The target is an antitoxin Xre/MbcA/ParS-like toxin-binding domain-containing protein from Sphingomonadales.

Target sequence: MSIHYFRSFHDPEELVSHPQLEPEVKRAILASWASDAFTVRSQPTLRKPPELSQPVPVQNVLDALKKLDPICRQ

Starting nanobody, numbered sequentially along the chain: AVQLQASGGGFVQPGGSLRLSCAASGILGFLNVMGWFRQAPGKEREFVSAIRIREGDTYYADSVKGRFTISRDNSKNTVYLQMNSLRAEDTATYYCAASLLYLARREEDYHYWGQGTQVTVSS

Here is the predicted structure of the unmutated complex.
Amino acid sequence: MSIHYFRSFHDPEELVSHPQLEPEVKRAILASWASDAFTVRSQPTLRKPPELSQPVPVQNVLDALKKLDPICRQ
Amino acid sequence: AVQLQASGGGFVQPGGSLRLSCAASGILGFLNVMGWFRQAPGKEREFVSAIRIREGDTYYADSVKGRFTISRDNSKNTVYLQMNSLRAEDTATYYCAASLLYLARREEDYHYWGQGTQVTVSS
Repeated sequence: MSIHYFRSFHDPEELVSHPQLEPEVKRAILASWASDAFTVRSQPTLRKPPELSQPVPVQNVLDALKKLDPICRQ
Repeated sequence: AVQLQASGGGFVQPGGSLRLSCAASGILGFLNVMGWFRQAPGKEREFVSAIRIREGDTYYADSVKGRFTISRDNSKNTVYLQMNSLRAEDTATYYCAASLLYLARREEDYHYWGQGTQVTVSS
């Protein structure tokens, strides 16, 4: 029987540093997290997707995307 | 690092049934949703059905609701799509897909895709 753990990330950096996920998959997830669909109504600079355990500034998500961008990392 | 293998397609008469299978392998601990899309020639790929792997919640496009049933074996990394009361408009290539997101319905929400399996409904 496979044990399926609930995976909740504390912050975007936890996703960035994951050793087994492909960078393109990480980018797709971060792009989803940054979208307006997850904007916190009362605090529009925050994003709260279901996969994050707490709201985070959208800038943190965008910074994580930059870390995965080959141009920005060079 | 997830591979999806879809199978079970074929030729069937209108009103008939088929069951598609999608077996997942690789690093599966982060998958949250598995589902099916389909694409008929000349049309955009469209959502068919999905299941949240841990919670068991199921979702269906309106065009298949009541005719198709998605399910998952408790002990396997395999999802099934039981297709009943098939119609000519169900003819398409069916693609299994998987997502790391909890809320995944749009094509862009899915990160891993299997090879298609052809379903042809014809008299």

All structures and effects on binding here are a prediction model's presumably reasonable guesses, and none has been measured.

## Mutant 1: L101F, Y102G, R106S

In the nanobody's CDR3, Leu101 rests on target Ile29 and Ser32, Tyr102 touches target Pro50 and Glu51, and Arg106 has no steady partner. Predicted affinity falls. The model cannot place the mutant confidently, so the responsible mutation is unclear.

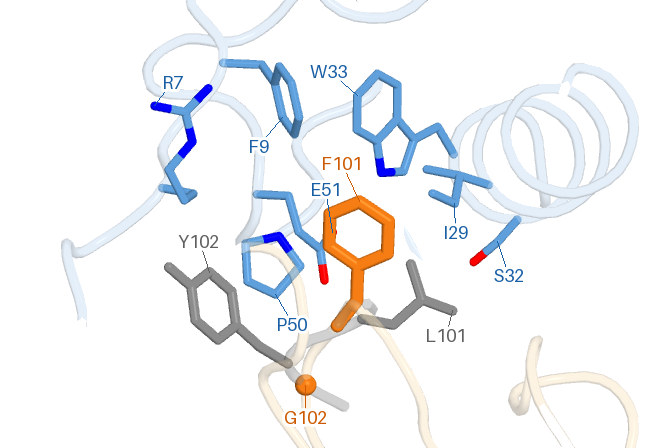
L101F and Y102G overlaid on the parent's pose near target Ile29, Ser32 and Pro50, with old side chains gray, new ones orange and target residues blue. Each close-up shows one of several predicted models, with close polar atoms joined by dashes; a bond that most other predictions lack is treated as absent in the text.

## Mutant 2: G29L, I53L, Y102G

Gly29 in CDR1 grazes target Tyr5 and Arg7, Ile53 in CDR2 makes no steady contact, and Tyr102 hydrogen-bonds through its backbone to target Glu51. This mutant underperforms in silico and has no reliable pose. Y102G, shared with mutant 1, may remove packing and loosen CDR3, but it is never tested alone.

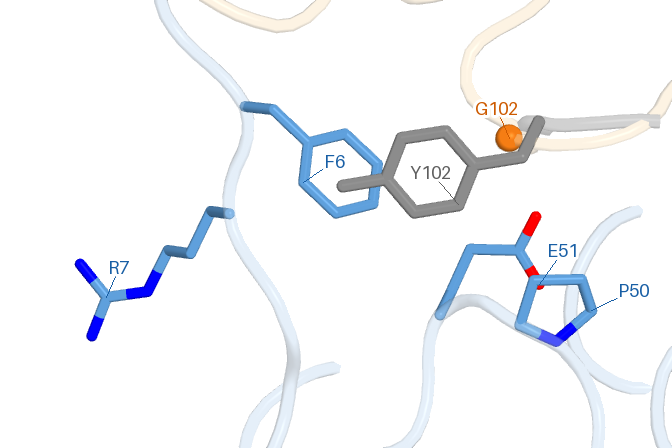
Y102G with target Phe6, Arg7, Pro50 and Glu51.

## Mutant 3: F30K, R54I, Y112F

Phe30 in CDR1 contacts target Arg7, His18 and Leu21, while Arg54 in CDR2 touches target Phe6 and bonds to the Tyr5 backbone. Tyr112 in CDR3 hydrogen-bonds to target Glu22. By the model, this mutant is far less likely to bind. No dependable pose emerges, possibly because an aromatic ring and two hydrogen-bonding groups go at once.

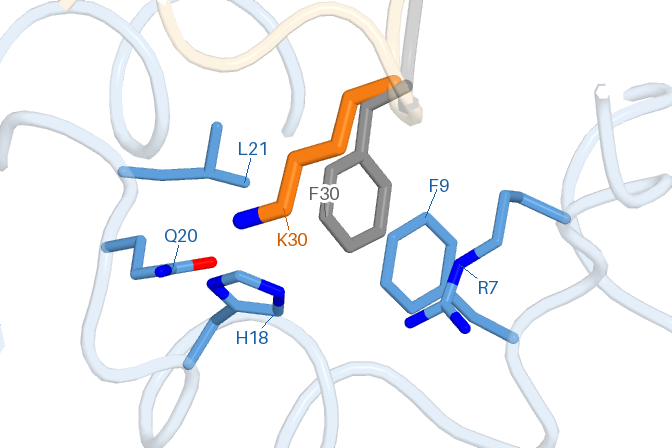
F30K overlaid on the parent's pose, near target Arg7, His18 and Leu21.

## Mutant 4: L103F

Leu103 in CDR3 lies against target Phe38 and Pro50. Predicted affinity rises sharply, and this becomes the parent sequence. Phe103 keeps the same partners, and the nanobody's Ala1 now touches target Leu21. A flat aromatic face probably fits the phenylalanine and proline rings better than branched leucine does.

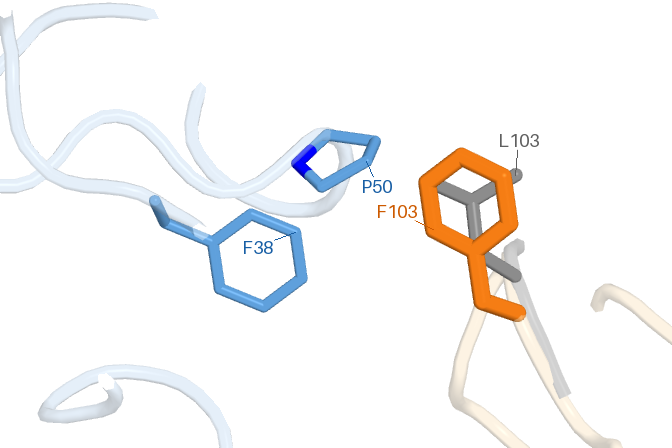
L103F beside target Phe38 and Pro50.

## Mutant 5: R54K

In the new parent sequence, Arg54 simply leans on target Phe6. The mutation is predicted to be neutral and is not kept. Lys54 makes the same contact, presumably because either long side chain can lie along the ring, and nanobody Asn74 picks up target Tyr5.

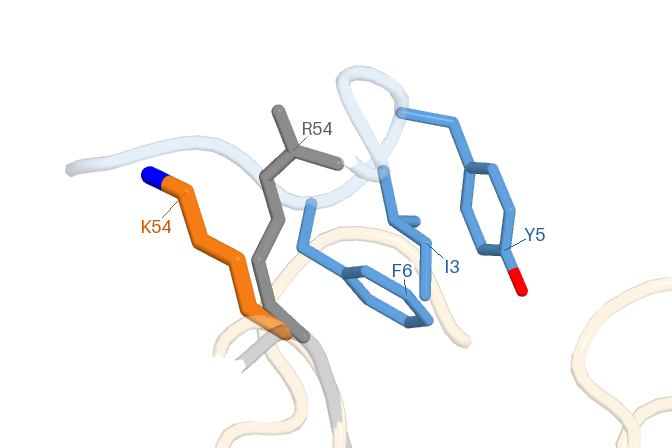
R54K with target Ile3, Tyr5 and Phe6.

## Mutant 6: I27F, N32G, L100F

In CDR1, Ile27 contacts target Gln20 and Asn32 brushes target Glu51. In CDR3, Leu100 sits against target Leu21 and Ile29. The combination is predicted to be strongly deleterious. Two added rings might crowd the interface, but there is no trustworthy pose to confirm that.

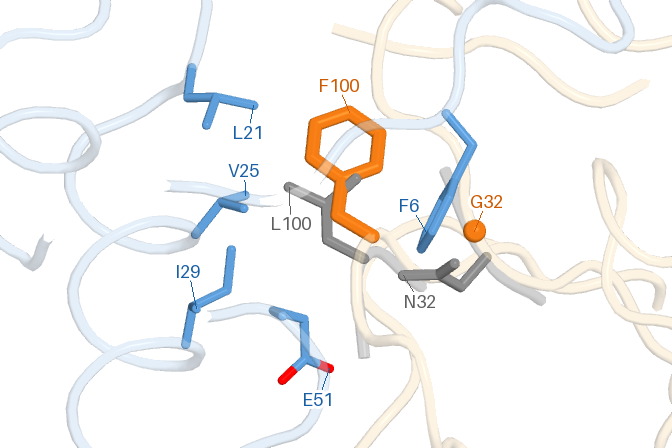
L100F and N32G with target Leu21, Ile29 and Glu51.

## Mutant 7: G29A, Y102L, Y112N

Gly29 skims target Arg7, Tyr102 covers target Pro50, and Tyr112 engages target Glu22 and Val25. Predicted affinity drops steeply, and the placement becomes uncertain. Losing two CDR3 tyrosines is a plausible cause, though the mutations cannot be separated.

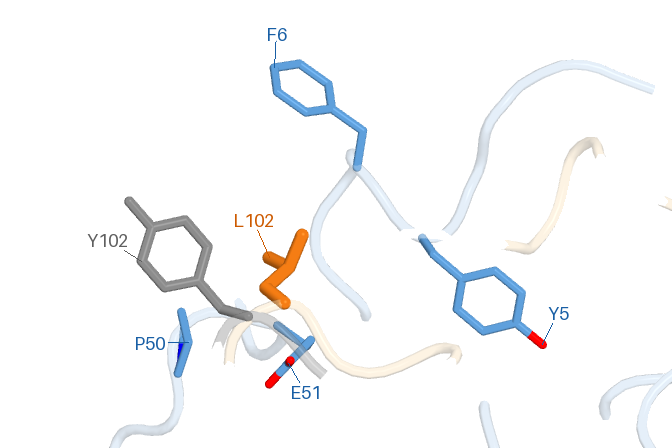
Y102L near target Pro50 and Glu51.

## Mutant 8: F30Y, R54K, F103Y

Phe30 now lies along target Arg7, Ser8 and Phe9, Arg54 on target Phe6, and Phe103 on target Phe38 and Pro50. The mutant outperforms the parent sequence in silico and replaces it. Tyr30 touches target Arg7, Phe9 and His18 and hydrogen-bonds to Glu14. Lys54 and Tyr103 keep their partners, and nanobody Gly29 gains a backbone bond to target Phe6. The new hydroxyl-to-glutamate bond is an attractive explanation, but no mutant isolates it.

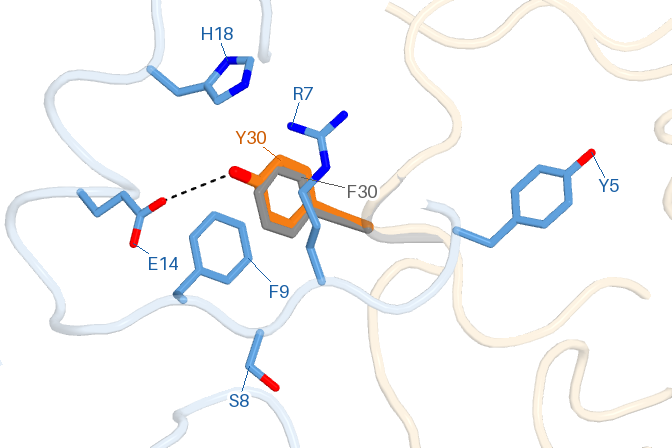
F30Y among target Arg7, Phe9, Glu14 and His18.

## Mutant 9: Y112F

Tyr112 rests against target Glu22 and Val25 and hydrogen-bonds to the glutamate. Removing its hydroxyl lowers predicted affinity. Phe112 only grazes target Leu21 and Val25, and the backbone bonds from nanobody Ala1 to target Glu22 and from Gly29 to target Phe6 disappear. The hydroxyl seems to hold the ring in place.

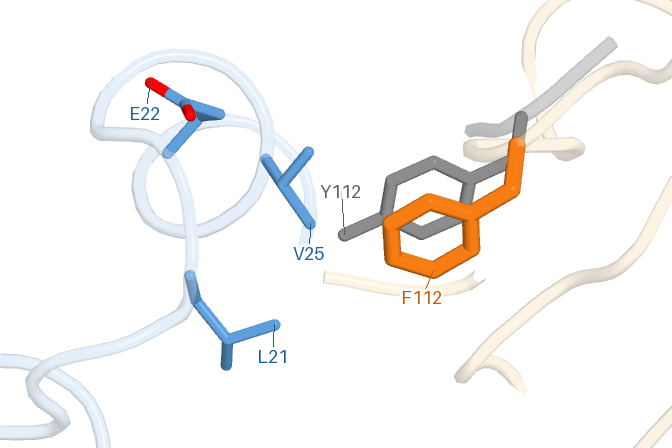
Y112F with target Leu21, Glu22 and Val25.

## Mutant 10: L28I, L100F, Y112F

Leu28 in CDR1 touches target Tyr5, Leu100 target Leu21 and Ile29, and Tyr112 target Glu22 and Val25. In silico, the mutant underperforms badly. Ile28 has no steady contact, and both hydrogen bonds to target Glu22 are gone. Phe100 additionally reaches target Phe9, but the extra packing apparently cannot compensate.

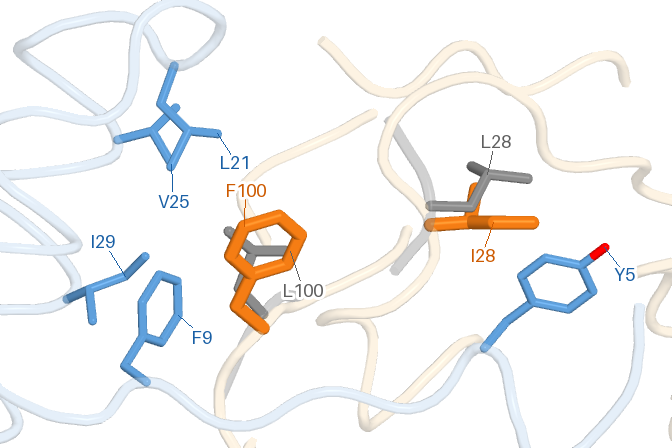
L100F and L28I with target Tyr5, Phe9, Leu21 and Ile29.

## Mutant 11: I53F

Ile53 now sits against target Phe6. Predicted affinity is essentially unchanged, so the parent sequence stays. Phe53 meets the same ring, suggesting that either hydrophobic side chain will do.

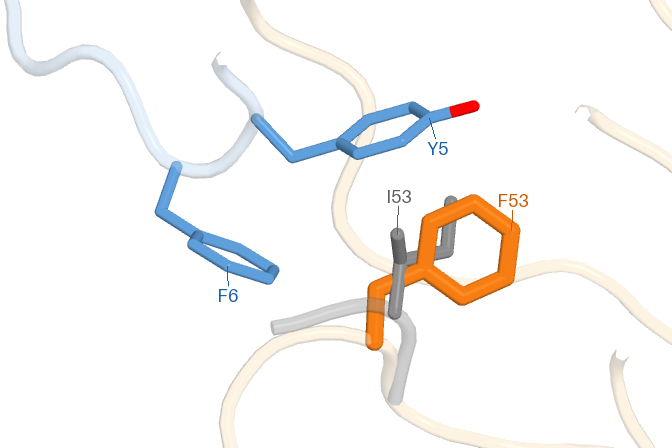
I53F beside target Tyr5 and Phe6.

## Mutant 12: I27N

Ile27 leans on target Gln20. The model finds this mutant much less likely to bind. Asn27 hardly reaches that glutamine, and nanobody Ala1 trades its contacts with target Leu21 and Glu22 for a backbone bond to Gln20. Isoleucine's nonpolar bulk may both supply packing and position the nanobody's N-terminus.

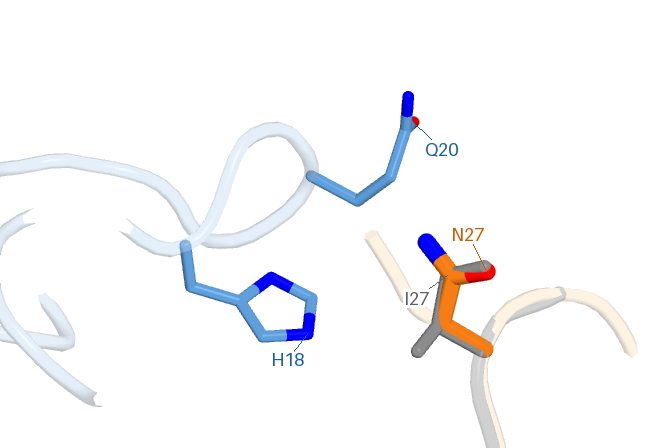
I27N near target His18 and Gln20.

## Mutant 13: G29D, K54R, Y103G

Gly29 makes backbone bonds with target Phe6 and Arg7, Lys54 touches target Phe6, and Tyr103 covers target Phe38 and Pro50. The set is predicted to be neutral and is not carried forward. Gly103 loses that packing, but Asp29 lies against target Arg7, keeping that backbone bond, and Arg54 bonds to the same residue's backbone. Gains there may offset the missing ring.

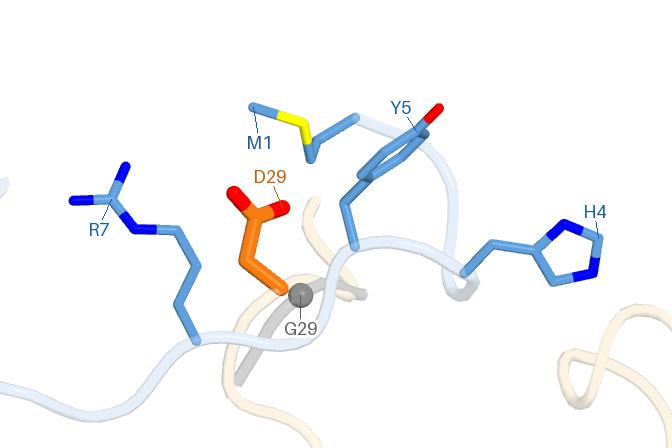
G29D with target Met1, His4, Tyr5 and Arg7.

## Mutant 14: K54M, L100N, Y112F

Lys54 contacts target Phe6, Leu100 target Leu21 and Ile29, and Tyr112 target Glu22 and Val25. A large fall in predicted affinity follows, with no convincing pose. Y112F is already unfavorable alone, and a polar amide on the hydrophobic patch probably adds to the cost.

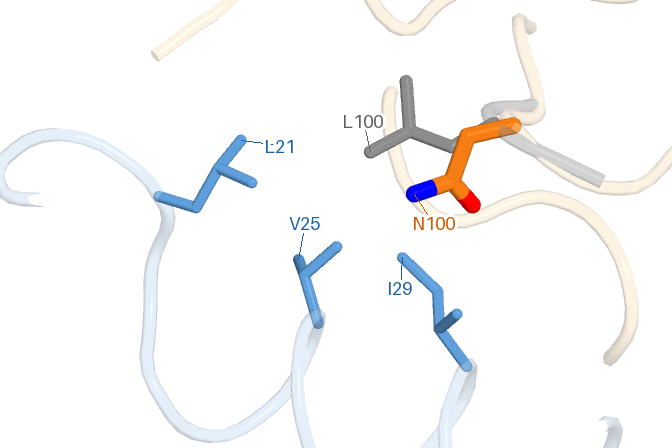
L100N overlaid on the parent's pose, near target Leu21, Val25 and Ile29.

## Mutant 15: Y112D

Tyr112 offers its hydroxyl to target Glu22 and its ring to target Val25. This mutation is predicted to be severely deleterious, and the model cannot settle on a complex. Aspartate lacks the ring and would put a negative charge beside the glutamate, which may explain why it fares worse than phenylalanine.

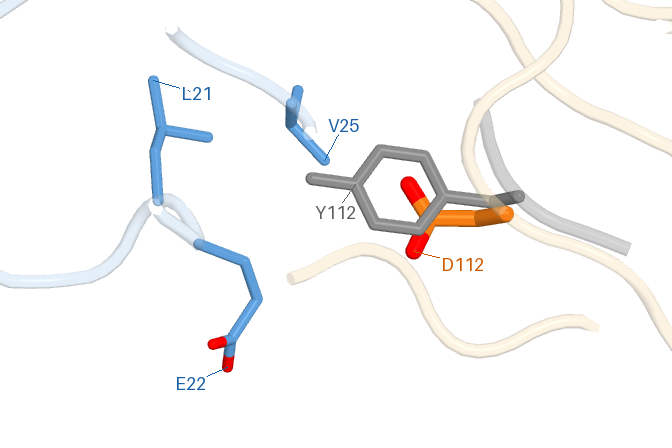
Y112D with target Leu21, Glu22 and Val25.

## Mutant 16: L100F

Leu100 nestles against target Leu21 and Ile29. The mutant underperforms in silico. Phe100 has the same partners, so the contacts do not explain the loss, though a rigid ring may fit this patch less well.

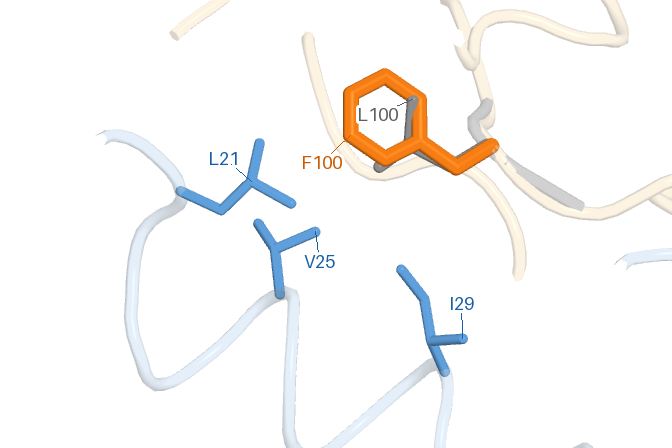
L100F beside target Leu21, Val25 and Ile29.

## Mutant 17: K54R

Lys54 touches only target Phe6. Restoring arginine is predicted to be beneficial, and the mutant becomes the parent sequence. Arg54 adds a hydrogen bond to the backbone of target Arg7, Tyr30 gains target Ser8, and Gly29 loses its bond to target Phe6. Arginine lacks that Arg7 bond in the parent of mutant 5, so it seems to beat lysine only when its guanidinium reaches the backbone.

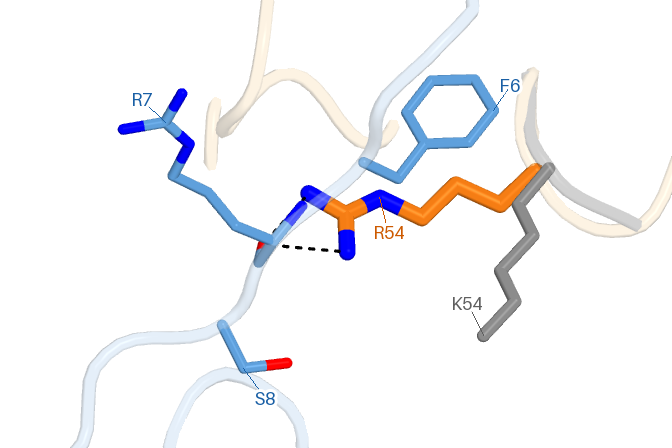
K54R with target Phe6, Arg7 and Ser8.

## Mutant 18: Y30Q, R54G, L100K

Tyr30 and Arg54 hold the target loop from Phe6 to Phe9, and Leu100 contacts target Leu21 and Ile29. Binding becomes far less likely, by the model, and no clear pose remains. Stripping the loop contacts while putting a charge on the hydrophobic patch is the likely reason.

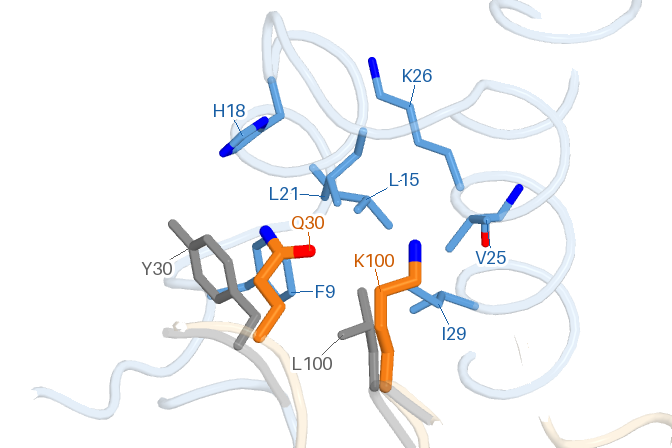
Y30Q and L100K overlaid on the parent's pose, near target Phe9, His18, Leu21 and Ile29.

## Mutant 19: L28D, G29L, R54H

Leu28 just brushes target Met1, while Gly29 and Arg54 both bond to the backbone of target Arg7. Predicted affinity falls heavily. The nanobody shifts, bringing Asp28 near target Gln20, Leu29 onto target Leu21 and His54 onto target Tyr5. Tyr30 loses its bond to target Glu14 and Ala1 its contacts, so the disruption appears to spread beyond the mutated sites.

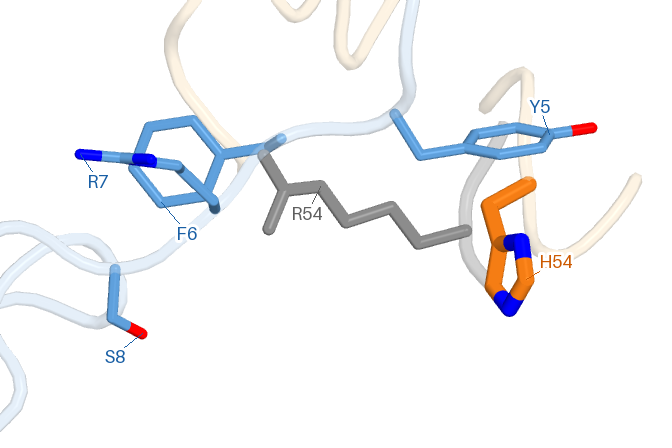
R54H with target Tyr5, Phe6, Arg7 and Ser8.

## The final design

Mutant 17 is the best overall. It differs from the start by F30Y and L103Y, far outperforms it in silico, and has a confidently predicted interface.

Final sequence: AVQLQASGGGFVQPGGSLRLSCAASGILGYLNVMGWFRQAPGKEREFVSAIRIREGDTYYADSVKGRFTISRDNSKNTVYLQMNSLRAEDTATYYCAASLLYYARREEDYHYWGQGTQVTVSS

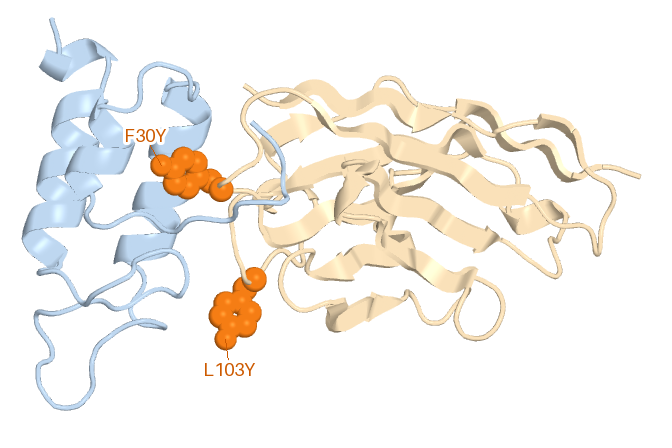
The final complex, with the target pale blue, the nanobody pale orange and side chains that differ from the start as orange spheres.

The predictions favor a CDR3 that covers the target's hydrophobic patch of Leu21, Val25 and Ile29, using Leu100, Leu101, His111 and Tyr112, whose hydroxyl bonds to target Glu22. Around target Phe38 and Pro50, they favor keeping Tyr102 and placing an aromatic ring at nanobody position 103, although other mutations can apparently offset that ring's loss.

In CDR1 and CDR2, the favored arrangement has Ile27 against target Gln20, Tyr30 reaching target Glu14, and Arg54 bonding to the backbone of target Arg7. Position 53 accepts isoleucine or phenylalanine. The clearest things to avoid in the nanobody are asparagine at 27, phenylalanine at 100, and losing the hydroxyl at 112, especially for an acid. Polar residues at 100 and glycine at 102 also look unfavorable, though only combined mutations test them.